# Tuning an antibody against a Methyloligella YARHG domain protein

The target is a YARHG domain-containing protein from Methyloligella, and the sequence here may be just one domain of it.

Target sequence: MQAYVTTAVAYALLLGTTVLATADMLKYDGMCAMGLASGKTIQTNCNISEEIAGMHYCFGSEEAKAKFMETPEPNIAKAEKFYQSLE

The binder is an antibody Fv, with heavy chain (HC) and light chain (LC) each numbered sequentially.

Starting design: VH: EVQLVESGGGLVQPGGSLRLSCAASGFTFDDYSMHWVRQAPGKGLEWVASIFAFIGFISYADSVKGRFTISADTSKNTAYLQMNSLRAEDTAVYYCARAEWEDDDDDDDDISYFFDYWGQGTLVTVSS VL: DIQMTQSPSSLSASVGDRVTITCRASQSKSSNLAWYQQKPGKAPKLLIYSISNLYSGVPSRFSGSRSGTDFTLTISSLQPEDFATYYCQQSSRGIYTFGQGTKVEIK

The two are predicted to dock like this:
């Protein structure tokens, strides 16, 4: 309930600019993308997010989002590499 | 050795279209972002667009948004610039460049980007 | 969003002179600045990255430094092959910006 409500609110807030997305459009199962880029697993409620290439990237804070988006390419590469290593 | 070879430049009328290609070799294409940087005759460098093909992260300069589309074919190690609704002010040499970045040991805020390899350029002339 | 103001727009100098070129950024960024050299009819080439790091094969007479939002390229003893146009560059949030260039001419 809480995860779906949070996801629906985040997607509803994005409806003015994006197509309504399902939960499987979340990158990294809703973990903080900047956390993953730094080698940490931090769960979020995805209240703070950014859409990149059709996927929703979640953040634990506005500060984490700003840091991630300042230099997206290396941060995406690091987050992806670390997330794959968890599987 | 790293090589970038641009092609597709030429003479085109205002309102016309051209497609530029940047054939890359000597490196893992998806590990870098690929860029178009242009230079009008007698003028300075102007960044145009970038693509990080790893996940399709794309950026454009305001001057070309809605008219230019950057893309990549990773199976061919090639970046493209589709230029539509061309104007006289788009006349320039178009360079392809590879960006590398350097990360700080302790802090991601200190990531620095730089263009370490450039192609020879291809001339686009927009004229009646 | 970054605006780069480069000065001077041109300068004349003699072989052996110390040359200084300044790039002022509209935003304070810690290490995200590079310098390029471009000769007529040629692609730019990287000289310095991350403010002060010499790229491979670049002569040690080139150096870079920072004071606040002012970034400086210095050529300690100008050589005949250094007559060129020089550009600074920064990036932020996926957007890349060059200074307008400094042409270094023989006196």

The site centers on the largely helical stretch from K67 to E80, which mixes charged and nonpolar side chains, with I52 on a nearby strand. Binder residues always carry HC or LC, and unmarked residues are the target's. All structures and outcomes are computed, and none has been confirmed by experiment. Each mutant is built from and compared with the incumbent, the best design so far.

## CDR-H2 and the helix around I76

HC F52 rests against E73. Does changing F to K at position 52 leave binding unchanged? No, predicted binding drops sharply, and the starting design stays. The mutant cannot be placed reliably on the target. Lysine might seem a natural partner for glutamate, but the ring's broad, flat surface probably matters more here than opposite charge.

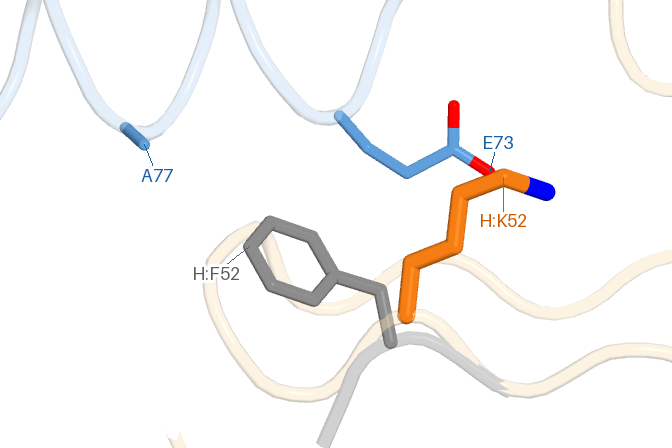
HC F to K at position 52, overlaid on the earlier pose near E73 and A77, with the old side chain gray, the new one orange and target residues blue. The close-ups each come from a single predicted structure, whose polar contacts are dashed; the text counts only contacts that most of the models share.

HC F54 lies against I76 and E80. Would a mutant with F to W at position 54 outcompete the incumbent? No, it is predicted to lose badly, and is dropped. Again no dependable binding geometry emerges. The larger double ring may be more than this spot can accommodate.

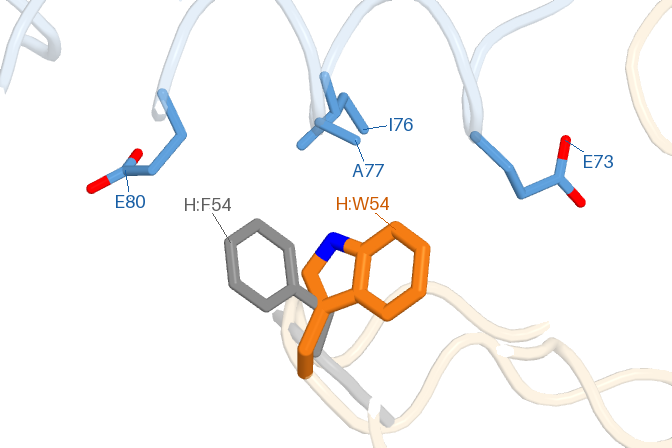
HC F to W at position 54, overlaid on the earlier pose beside E73, I76, A77 and E80.

## Around M69 and E70

LC S30, in CDR-L1, has no steady contact with the target. Does binding survive S to G at position 30 intact? Yes, and it is predicted to improve, making this the incumbent. Glycine makes no steady contact either, but neighboring LC K29 now leans against E70, while LC Y96 loses its hydrogen bond to E73. Glycine's backbone freedom may help the loop settle, an indirect effect at most.

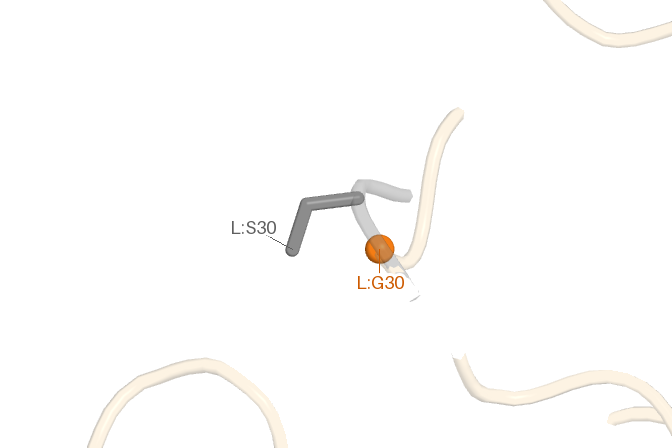
LC S to G at position 30, with no target residue near enough to draw.

HC F57 covers I52, P72 and E73, and LC S92 hydrogen-bonds to E70. Do F to Y at HC position 57 and S to G at LC position 92 together leave binding unchanged? No, predicted binding goes down, and neither is kept. The tyrosine retains the ring's contacts and adds M69, whereas the glycine only grazes E70. Losing the serine's hydrogen bond is a plausible cost, but the two changes cannot be separated.

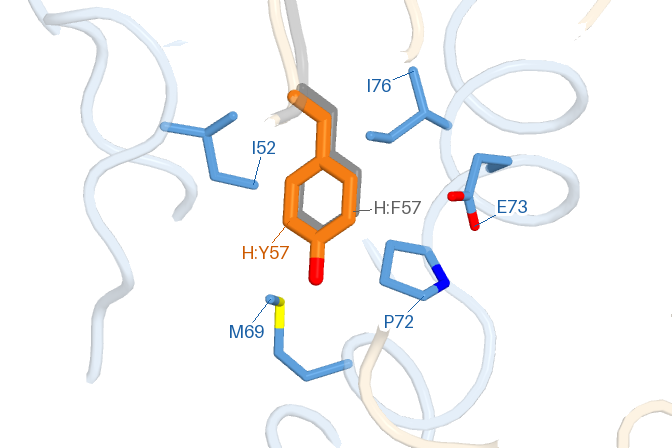
HC F to Y at position 57, with I52, M69, P72, E73 and I76.

HC D110, in CDR-H3, makes no steady target contact. Would a mutant with D to Y at position 110 outcompete the incumbent? No, the model puts it far behind, and it is discarded. The tyrosine does reach E70, so the contacts alone do not explain the loss. Perhaps a bulky ring disturbs the acidic loop or crowds a residue the LC already engages.

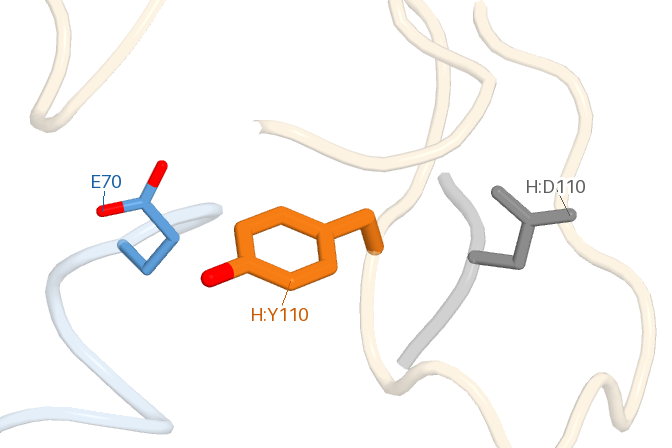
HC D to Y at position 110, next to E70.

LC R93 lies against M69 and forms a backbone-to-backbone hydrogen bond with E70. Does binding survive R to K at position 93 intact? No, it is predicted to weaken greatly, so arginine stays. Lysine touches E70, but the M69 contact and backbone bond disappear, and LC K29 no longer leans on E70. The charge is the same, which suggests that arginine's shape helps position this loop.

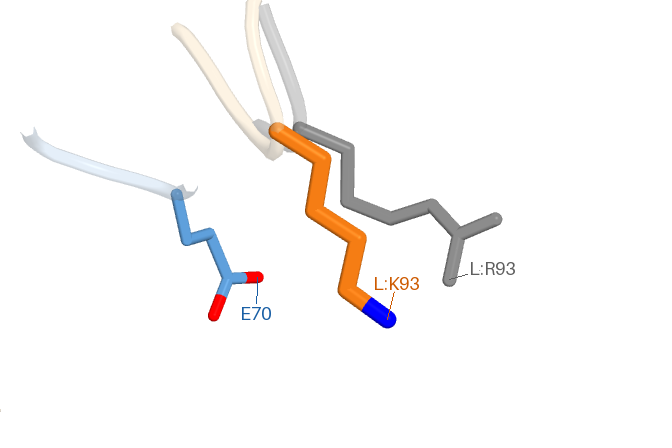
LC R to K at position 93 near E70, with the old binder overlaid on the new pose.

## Along the helix from E70 to E80

HC F54 still meets I76 and E80, while HC Y113 spans T71, E73 and P74 and hydrogen-bonds to E73. Do F to L at position 54 and Y to Q at position 113 together leave binding unchanged? No, predicted binding goes up, and the double mutant becomes the incumbent. Leucine touches only E80, and glutamine preserves the E73 bond and P74 contact. HC F52 gains contact with A77, HC I55 with E80, and HC D103 fits against K78. Two smaller side chains may let their neighbors sit closer, though neither change can be credited alone.

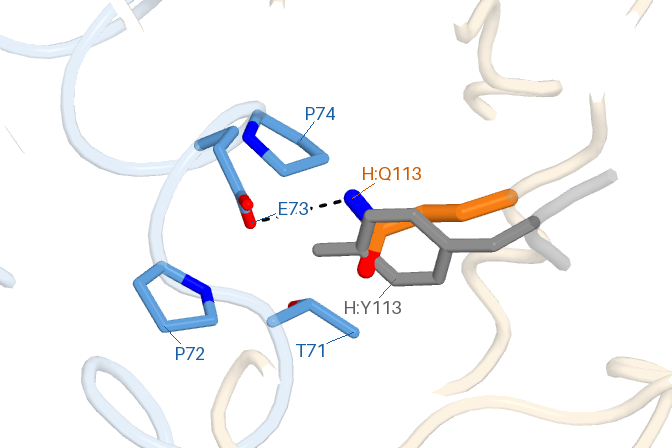
HC Y to Q at position 113, with T71, P72, E73 and P74.

HC D108 hydrogen-bonds to S38 and forms a salt bridge with K78. Would a mutant with D to K at position 108 outcompete the incumbent? Plausibly not; they look evenly matched in the model, so the incumbent stays. Lysine merely brushes K78, and HC D103 fits less snugly against that residue. Tolerance of a charge reversal suggests that the HC D108 bridge contributes little, as is common for exposed ion pairs.

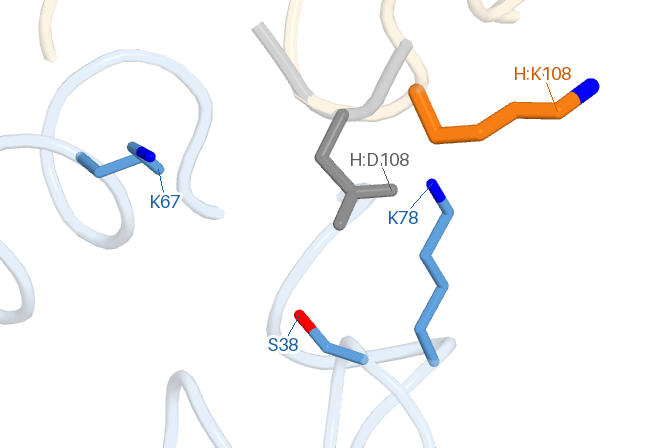
HC D to K at position 108, with S38, K67 and K78.

HC F52 now sits against E73, I76 and A77. Does binding survive F to W at position 52 intact? No, predicted binding falls steeply, and the change is rejected. Tryptophan touches the same residues, but HC L54 and HC I55 lose E80, and HC F57 loses I76. The bigger ring probably props the rest of CDR-H2 away from the helix.

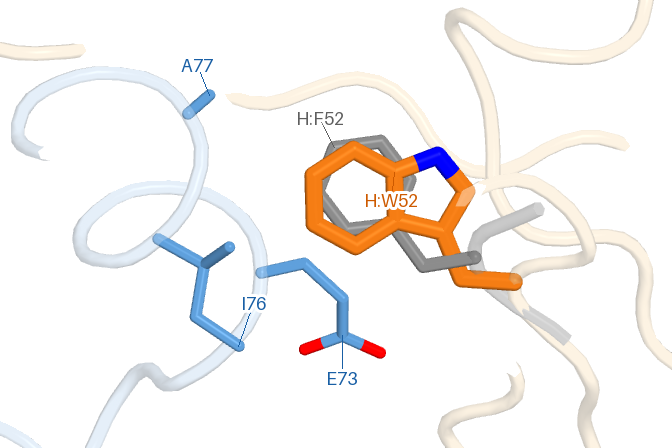
HC F to W at position 52, against E73, I76 and A77.

HC D103 rests against K78 and forms a salt bridge with it. Does D to N at position 103 leave binding unchanged? Yes, predicted binding is about the same, and the incumbent remains. Asparagine hydrogen-bonds to K78, while HC D108 loses its bond to S38. A neutral polar partner seems sufficient here.

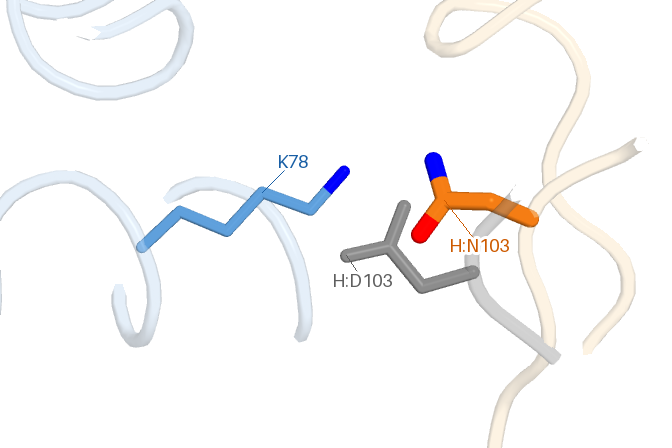
HC D to N at position 103, beside K78.

LC K29 both leans on E70 and pairs with its charge. Would a mutant with K to N at position 29 outcompete the incumbent? Plausibly not; the predictions are about level, and lysine is retained. The shorter asparagine hardly reaches E70, and the bond between HC D108 and S38 again disappears. This salt bridge also appears dispensable.

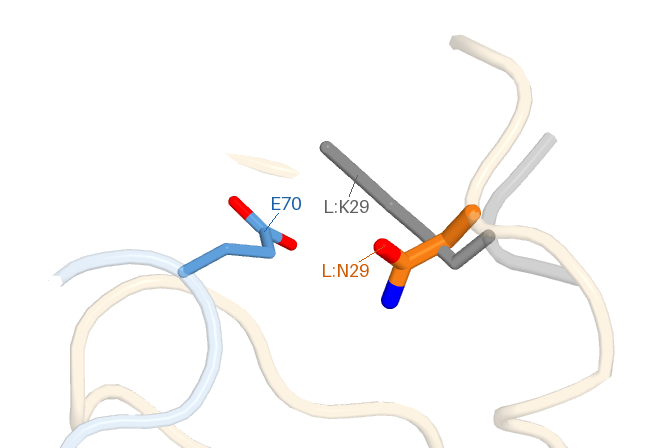
LC K to N at position 29, near E70.

## CDR-H2 and the light-chain loops

HC G56 just skims A53, and LC S92 hydrogen-bonds to E70. Does binding survive G to I at HC position 56 together with S to W at LC position 92? No, it is predicted to weaken markedly, and both are dropped. Isoleucine still only skims A53, and tryptophan lies against E70 without the hydrogen bond. LC R93 gains contact with M69, while HC D103 loosens against K78. The lost bond could be responsible, as could strain from replacing a loop glycine.

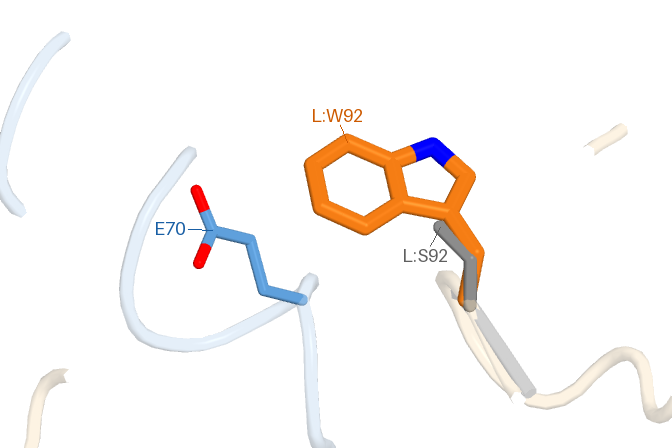
LC S to W at position 92, beside E70.

HC F52 covers E73, I76 and A77, and HC L54 touches E80. Do F to I at position 52 and L to E at position 54 together leave binding unchanged? No, predicted binding goes far down, and the incumbent stands. The model finds no trustworthy placement for this mutant. Isoleucine lacks the flat ring, and glutamate brings negative charge toward E80, so either could be at fault.

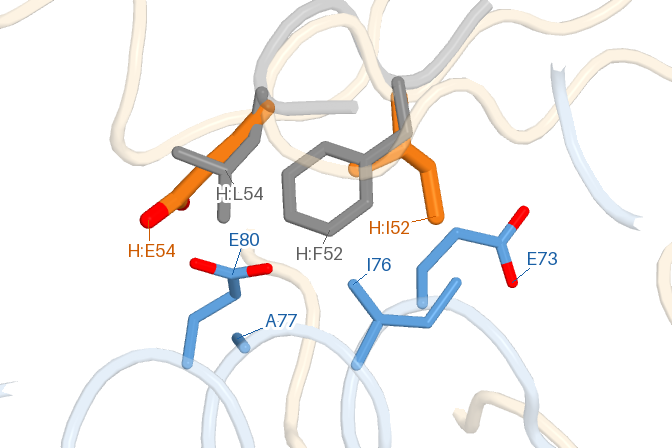
HC F to I at position 52 and L to E at position 54, overlaid on the earlier pose with E73, I76, A77 and E80.

HC F52 has those same contacts, and LC R93 holds E70 through its backbone. Would a mutant with F to A at HC position 52 and R to Y at LC position 93 outcompete the incumbent? No, it is expected to lose by a wide margin, and is set aside. Tyrosine keeps the backbone bond and touches M69 and E70, but alanine reaches only E73. HC S33 and HC I55 pick up E73, while HC F57 loses it and HC L54 and HC I55 lose E80. Removing the ring may rearrange CDR-H2, although the tyrosine's share is unknown.

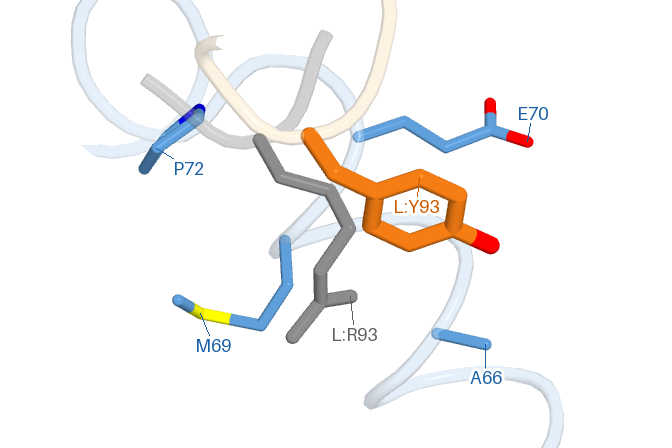
LC R to Y at position 93, with A66, M69, E70 and P72.

## The loops facing the charged residues

HC D108 engages S38 and K78, and LC K29 pairs with E70. Does binding survive D to P at HC position 108 together with K to I at LC position 29? No, predicted binding is much weaker, and neither is adopted. Proline's backbone hydrogen-bonds to K78, and isoleucine has no steady contact. HC D109 shifts to M34 and S38, ceding its K67 salt bridge to HC D110, and contacts of HC I55 with E80 and HC D103 with K78 recede. Both positions tolerate a polar replacement, so proline may be reshaping CDR-H3, or isoleucine may suit CDR-L1 poorly.

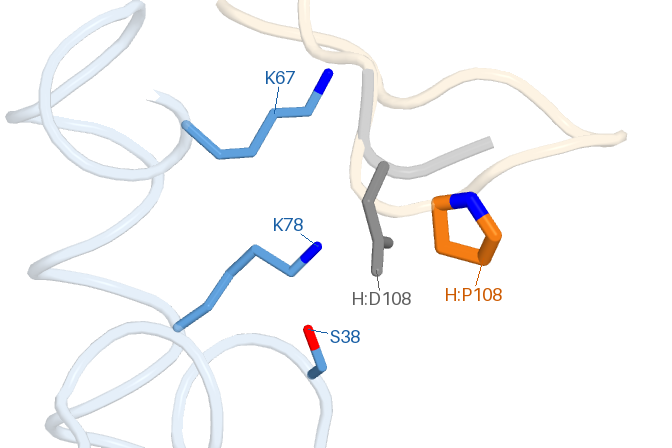
HC D to P at position 108, with S38, K67 and K78.

HC D108 still bonds to S38 and K78. Does D to E at position 108 leave binding unchanged? Yes, computed binding is essentially level, so aspartate stays. The longer glutamate gives up both interactions and only grazes K67, further evidence that they count for little.

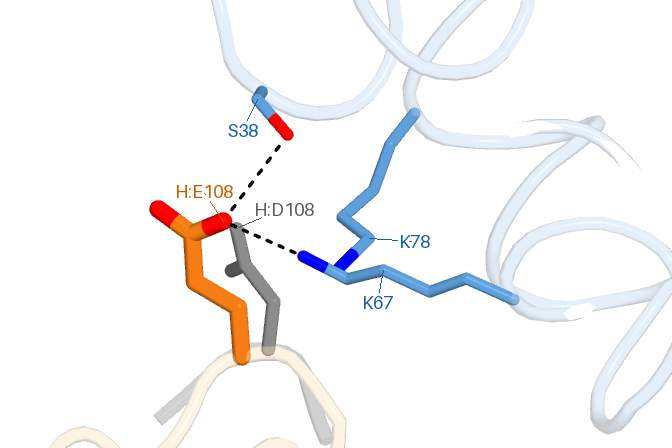
HC D to E at position 108, with S38, K67 and K78.

HC I55 nestles against I76 and E80. Would a mutant with I to V at position 55 outcompete the incumbent? Yes, the prediction says it plausibly would, and it takes over. Valine keeps both contacts with one carbon fewer, while HC D103 loosens against K78 and HC D108 loses its S38 bond. The contacts do not explain the gain, though a smaller branched side chain may fit more easily.

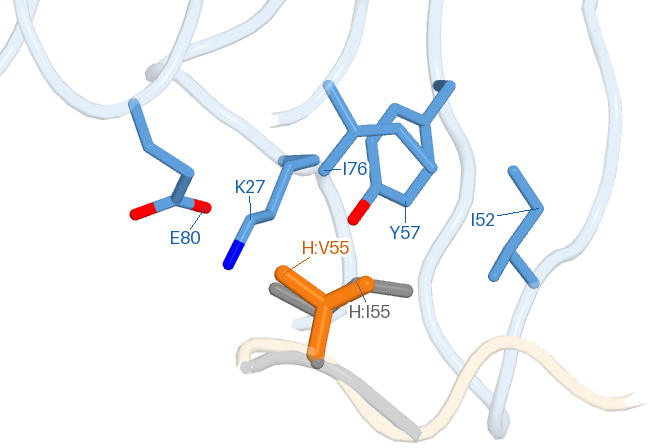
HC I to V at position 55, with K27, I52, Y57, I76 and E80.

HC S33, in CDR-H1, lies just within reach of E73. Does binding survive S to I at position 33 intact? No, it is predicted to weaken severely, and serine is kept. Isoleucine presses against E73, HC W101 loses its contact there, and LC R93 gains one with E70. The added nonpolar bulk probably crowds a glutamate that needs polar partners.

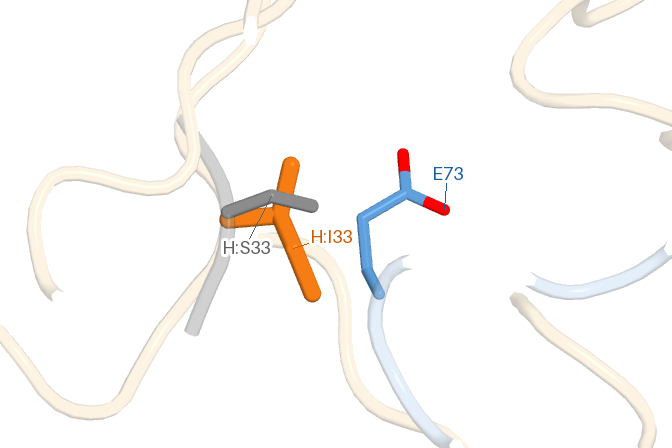
HC S to I at position 33, against E73.

## The whole interface

The best design carries LC S to G at position 30, and HC F to L at position 54, I to V at position 55 and Y to Q at position 113. It is predicted to bind far better than the start, with a confidently modelled interface.

Final design: VH: EVQLVESGGGLVQPGGSLRLSCAASGFTFDDYSMHWVRQAPGKGLEWVASIFALVGFISYADSVKGRFTISADTSKNTAYLQMNSLRAEDTAVYYCARAEWEDDDDDDDDISQFFDYWGQGTLVTVSS VL: DIQMTQSPSSLSASVGDRVTITCRASQSKGSNLAWYQQKPGKAPKLLIYSISNLYSGVPSRFSGSRSGTDFTLTISSLQPEDFATYYCQQSSRGIYTFGQGTKVEIK

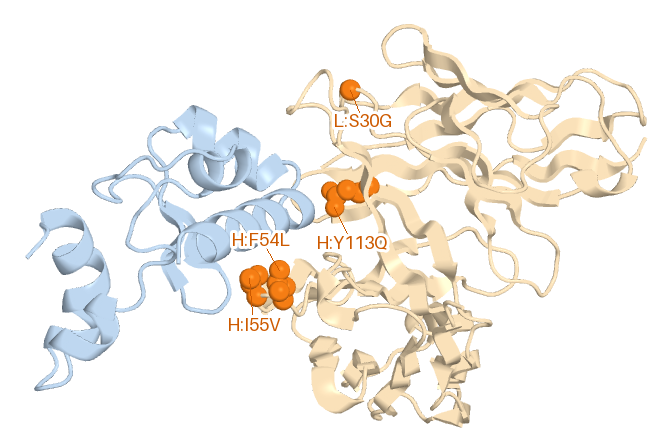
The final complex, with the target pale blue, the binder pale orange and side chains that differ from the start as orange spheres.

What does this target want from a binder? The predictions favor a close fit around E73 and the neighboring helix surface. Phenylalanine at HC position 52 covers E73, I76 and A77, and every mutant replacing it fares far worse. HC F57, HC W101 and HC I111 extend the nonpolar cover over I52 and T71 to P74, though none is tested alone. Modest aliphatic side chains at HC positions 54 and 55 suit the surface by I76 and E80, while HC Q113 and LC Y96 give E73 hydrogen-bond partners.

At M69 and E70, the predictions favor arginine at LC position 93, glycine at LC position 30 and, less certainly, serine at LC position 92. The salt bridges of HC D103, HC D108 and LC K29 each appear negotiable. The main thing to avoid is extra bulk at HC positions 33, 52, 54 and 110, even where it creates a new contact.